User: The target is an ATP-binding protein from Tomitella: MYLATEPEVLDHRGPVSLTLDAASSQAPVARSVAETLAILYGFGLDEVADVKLAVDEACAQLERSVADIPSITMEMEVRRFVMSVSVSAELPDGTEVRETGFGWHVLHTLTDNAQVRVDESEPHNTARRWSITFTKSSGVTE

The starting binder is a nanobody, numbered sequentially along its chain: QVQLQESGGGLVQAGGSLRLSCAASGNIFDIQVMGWYRQAPGKEREFVAAIIGRSKTDYADSVKGRFTISRDNAKNTVYLQMNSLKPEDTAVYYCASGPGEYWGQGTQVTVSS

Where do they meet?

Expert: On a mostly helical surface of the target. Binder V33, Y37 and A96 gather around target F102, while other binder residues cover target L53, H105, V106, T109 and L110. Salt bridges join binder K56 to target D50 and binder E101 to target R64. All structures and outcomes here are computed predictions, untested by experiment.

User: Each step makes a swap in the parent, the best design so far. Explain whether the G100T variant gains or loses affinity compared with the parent.

Expert: It is predicted to lose affinity. G100, in CDR3, only grazes target E57, A60 and R64. Threonine finds no lasting contact, although the backbone of binder P99 gains a hydrogen bond to target R64. A branched side chain may suit this part of the loop poorly, and glycine stays.

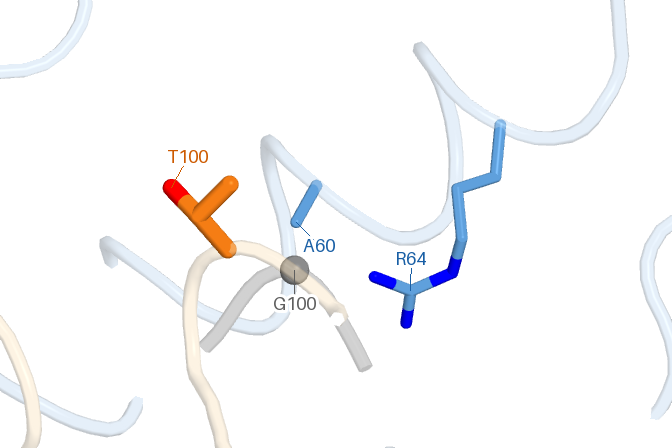
G100T near target A60 and R64, with the old side chain in gray, the new one in orange and target residues in blue. The close-ups each come from a single predicted structure, whose polar contacts are dashed; the text counts only contacts that most of the models share.

User: Is P99L an upgrade?

Expert: No, a large predicted downgrade. P99 in CDR3 rests against target D56, and with leucine the binder has no reliably modelled position. Proline's ring restricts the backbone, so it may hold the loop in a shape that fits the target.

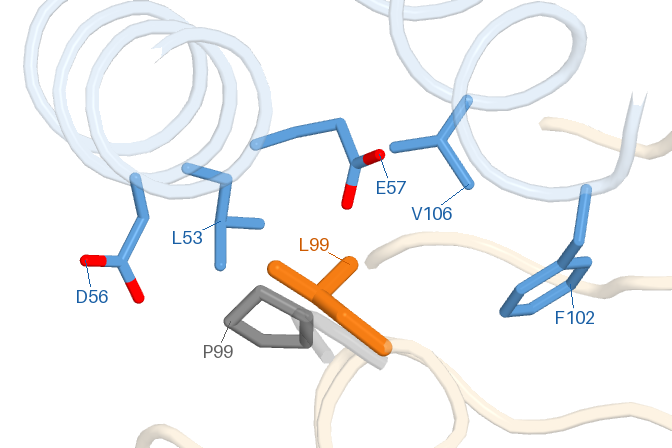
P99L with target L53, D56, E57, F102 and V106.

User: What's the verdict on K56R?

Expert: Neutral, with predicted binding about unchanged. Either residue at this CDR2 position forms a salt bridge with target D50 and sits near the like charge of target K136. A hydrogen bond to the target F102 backbone is lost from binder Y37 and gained by binder E101. Both positive side chains seem to serve, and the parent keeps lysine.

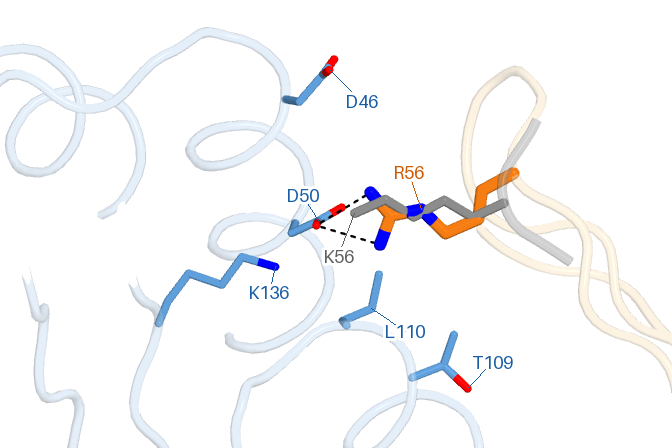
K56R with target D46, D50, T109, L110 and K136.

User: How would M34F change the binder's engagement with the target?

Expert: It strengthens the modelled engagement, so this variant becomes the parent. Both side chains at this CDR1 position make only marginal contact with target F102, and binder Y37 loses its hydrogen bond to that residue's backbone. The contacts do not explain the gain.

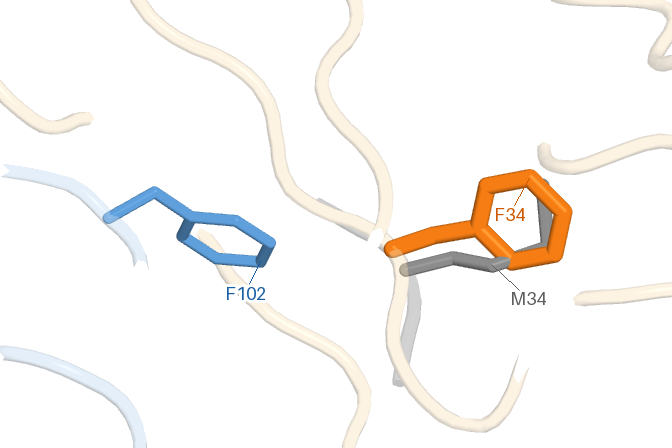
M34F with target F102.

User: Does G35Y gain or lose affinity against this parent?

Expert: It is expected to lose a great deal. G35 in CDR1 lies just within reach of target F102, and the tyrosine variant has no dependable binding arrangement. Glycine has no side chain, so it may leave room that the target's ring needs.

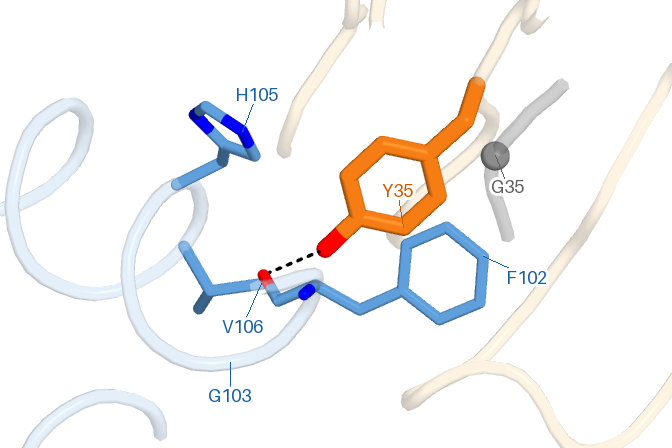
G35Y with target F102, G103, H105 and V106.

User: Is I52T an upgrade?

Expert: No, a predicted downgrade. I52 in CDR2 lies against target T109 and L110. Threonine keeps both contacts, but being smaller and more polar, it probably covers this largely nonpolar patch less well. Binder D58 also loses its hydrogen bond to target H105, while binder R54 gains contact with target D46. Isoleucine stays.

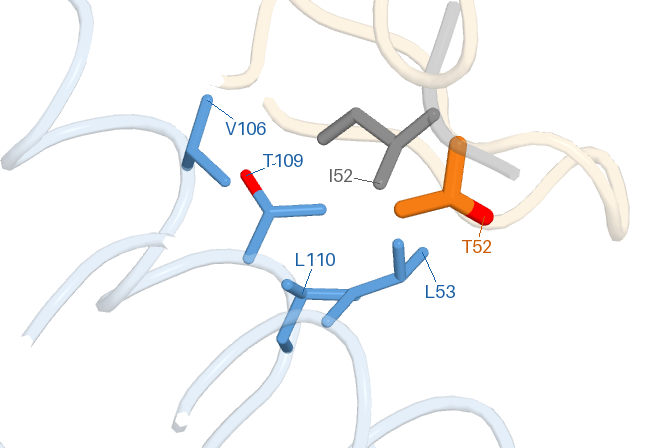
I52T with target L53, V106, T109 and L110.

User: What's the verdict on E101D?

Expert: Favourable: predicted binding improves. In the parent, E101 in CDR3 forms a salt bridge with target R64 and leans on target F102. Aspartate keeps the bridge, packs against R64, and hydrogen-bonds to target Q61 and the target G103 backbone. Binder P99 also gains contact with target E57.

Aspartate is one carbon shorter, which may place the same charge among more polar partners, enough to offset its closeness to the negative target E57. The parent is now M34F+E101D.

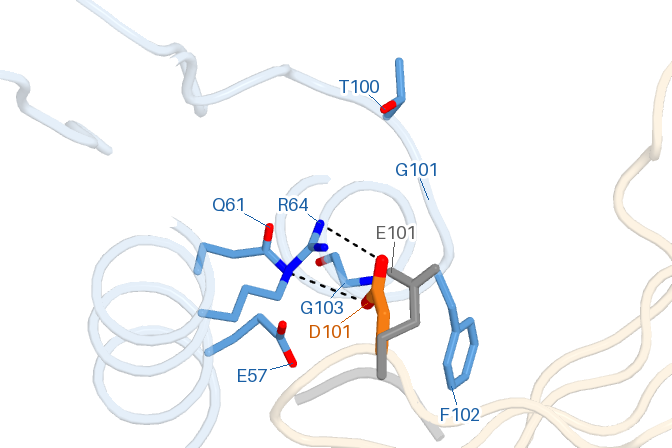
E101D with target E57, Q61, R64, F102 and G103.

User: How would G35T change engagement?

Expert: It greatly weakens predicted engagement. Where glycine brushes target F102, threonine leaves the binder without a convincing placement. It is much smaller than tyrosine, which suggests that even moderate bulk is too much here.

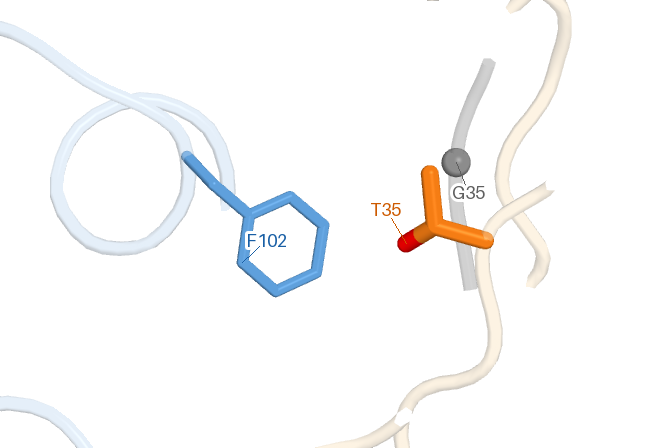
G35T with target F102.

User: Explain whether P99L gains or loses affinity on the M34F+E101D parent.

Expert: It again loses heavily in predicted affinity. Proline now lies against both target D56 and E57, and the leucine variant still yields no trustworthy complex. The swaps carried forward have not made leucine acceptable.

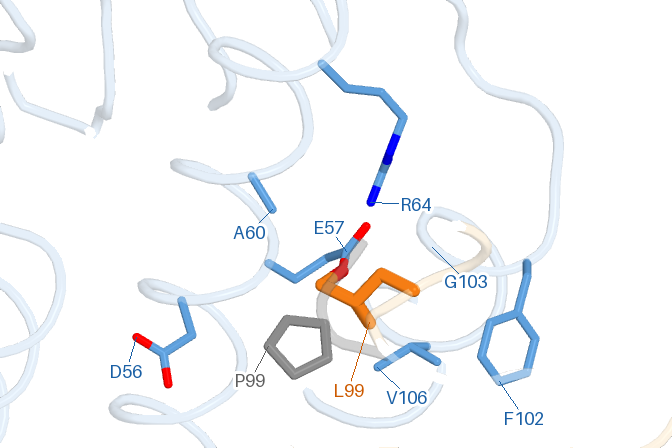
P99L with target D56, E57, A60, R64 and F102.

User: Is F34S an upgrade?

Expert: No, more of a predicted sidegrade, and the parent keeps F34. Serine, like phenylalanine, scarcely reaches target F102. Since a small polar residue does about as well, the earlier gain is unlikely to depend on an aromatic ring. It may have come from removing methionine, though the contacts do not show why.

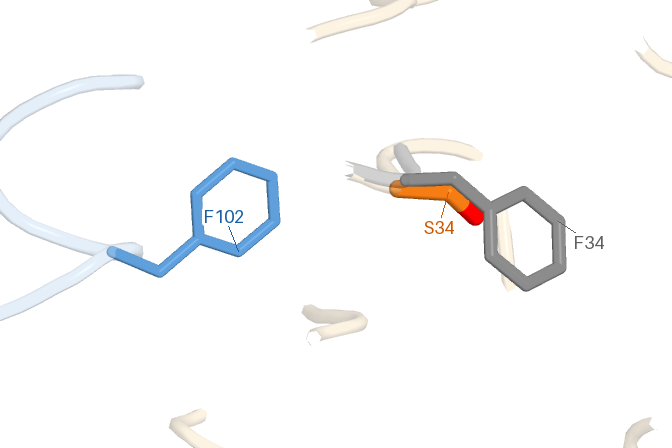
F34S with target F102.

User: What's the verdict on P99T?

Expert: Unfavourable, with far weaker predicted binding. Threonine trades proline's packing against target D56 and E57 for a backbone hydrogen bond to target R64. Its neighbours change too: binder G100 loses its backbone hydrogen bond to target E57, and binder D101 loses its bond to the target G103 backbone, although it also escapes the nearby charge of E57. Together with leucine's result, this suggests that proline organises the surrounding loop.

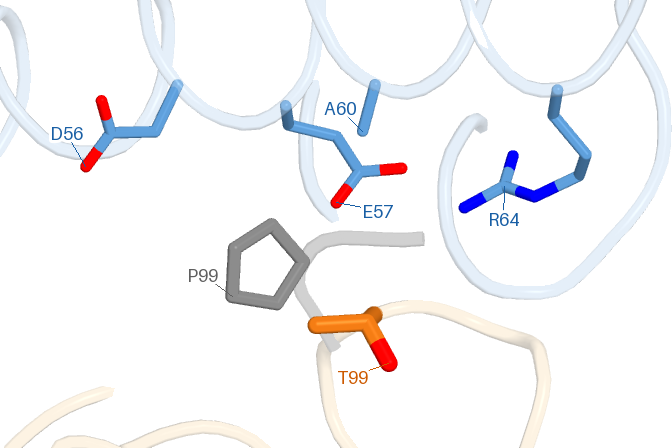
P99T with target D56, E57, A60 and R64.

User: How would I52Y change engagement?

Expert: It strengthens computed engagement. Tyrosine keeps isoleucine's contacts with target T109 and L110, extends to target V106 and hydrogen-bonds to target H105. Elsewhere, binder V33 gains contact with target L53, and binder D101 bonds to the target F102 backbone.

Threonine also has a hydroxyl, so tyrosine's advantage probably lies in a ring that covers more surface and carries the polar group farther out. The parent becomes M34F+I52Y+E101D.

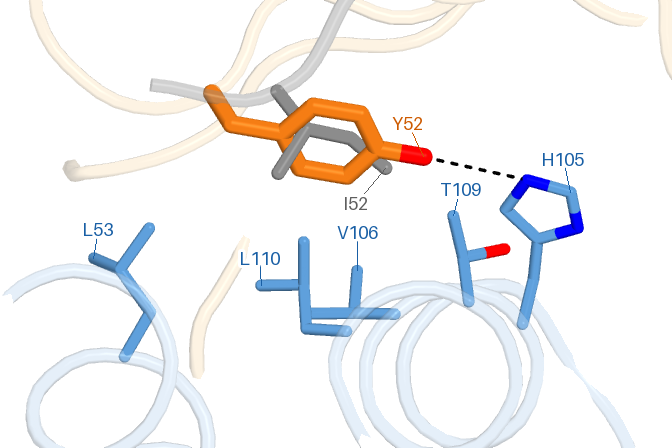
I52Y with target L53, H105, V106, T109 and L110.

User: Does G100A gain or lose affinity?

Expert: Neither; predicted affinity is roughly conserved. Glycine's backbone hydrogen bond to target E57 disappears, and alanine only skims target E57, A60 and R64. That bond seems dispensable, and a methyl group appears tolerable where threonine, on an earlier parent, is not. The parent keeps glycine.

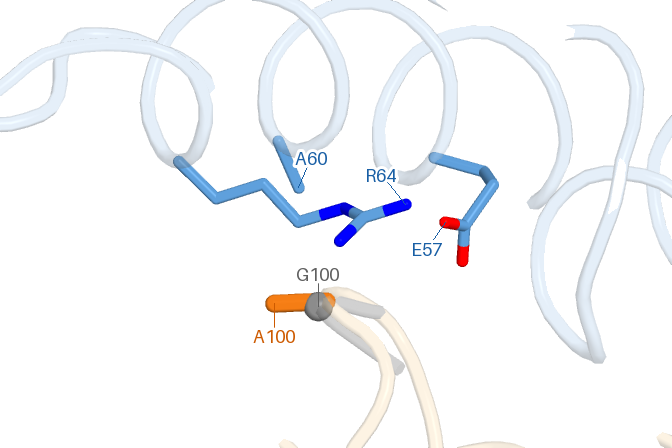
G100A with target E57, A60 and R64.

User: Is V33L an upgrade?

Expert: No, a modelled downgrade. Both side chains at this CDR1 position touch target L53, F102 and V106, but with leucine, binder D101 loses its hydrogen bond to the target F102 backbone. The longer side chain may nudge an already close fit out of place, and valine stays.

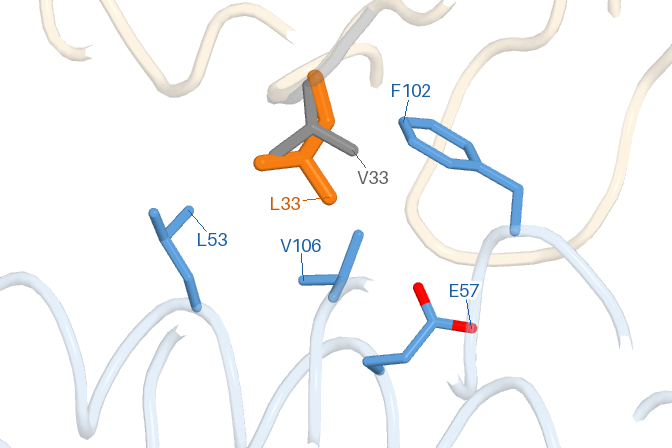
V33L with target L53, E57, F102 and V106.

User: What's the verdict on G35A?

Expert: Unfavourable, with much weaker binding expected. Alanine presses on target F102, which glycine only brushes, but several contacts vanish: binder A50 with target F102, binder V33 with target L53, and the hydrogen bond from binder D58 to target H105. Binder K56 also comes near the like charge of target K136. Even a methyl group seems to stop target F102 from seating properly, so an added contact can cost more than it brings.

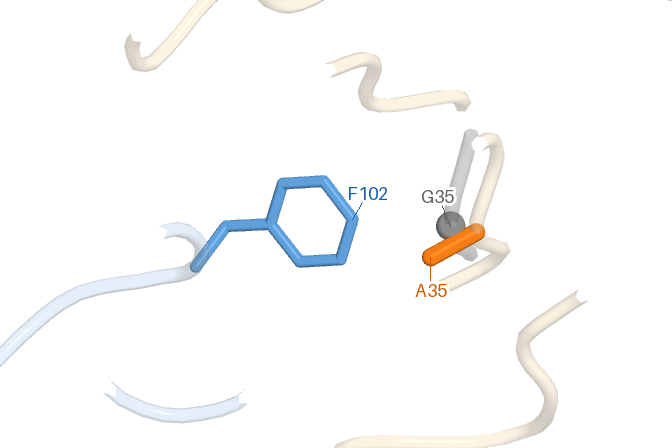
G35A with target F102.

User: Which design is best overall?

Expert: M34F+I52Y+E101D, which has a confidently modelled interface and is predicted to bind far better than the start. Its sequence is: QVQLQESGGGLVQAGGSLRLSCAASGNIFDIQVFGWYRQAPGKEREFVAAIYGRSKTDYADSVKGRFTISRDNAKNTVYLQMNSLKPEDTAVYYCASGPGDYWGQGTQVTVSS

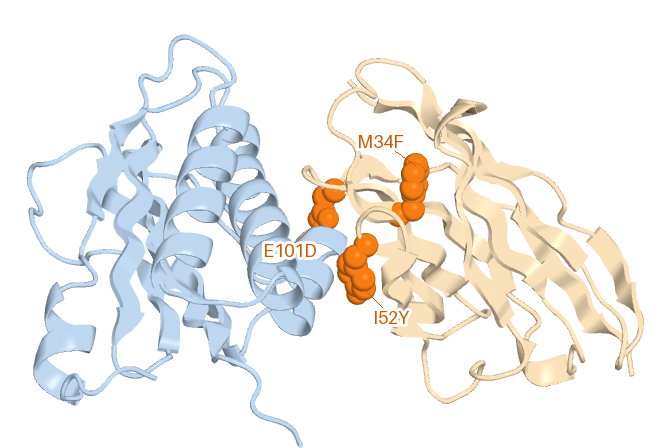
The whole complex, with the target in pale blue, the binder in pale orange and the side chains of M34F+I52Y+E101D as orange spheres.

User: What does this target want from a binder?

Expert: The predictions favour a nonpolar pocket for target F102, lined by binder V33, Y37, A50, A96 and W103, with G35 apparently leaving the necessary room. In CDR2, they favour tyrosine at 52 to cover target V106, T109 and L110 and to join binder D58 in hydrogen-bonding to target H105. Either lysine or arginine at binder 56 pairs with target D50.

In CDR3, they favour proline at 99, glycine or alanine at 100, and aspartate at 101 to reach target R64 and the backbone of target F102 and G103. Binder 34 accepts phenylalanine or serine, with little direct contact.

They argue most strongly against adding a side chain at binder 35 or replacing P99, and also against leucine at 33 and threonine at 52 or 100.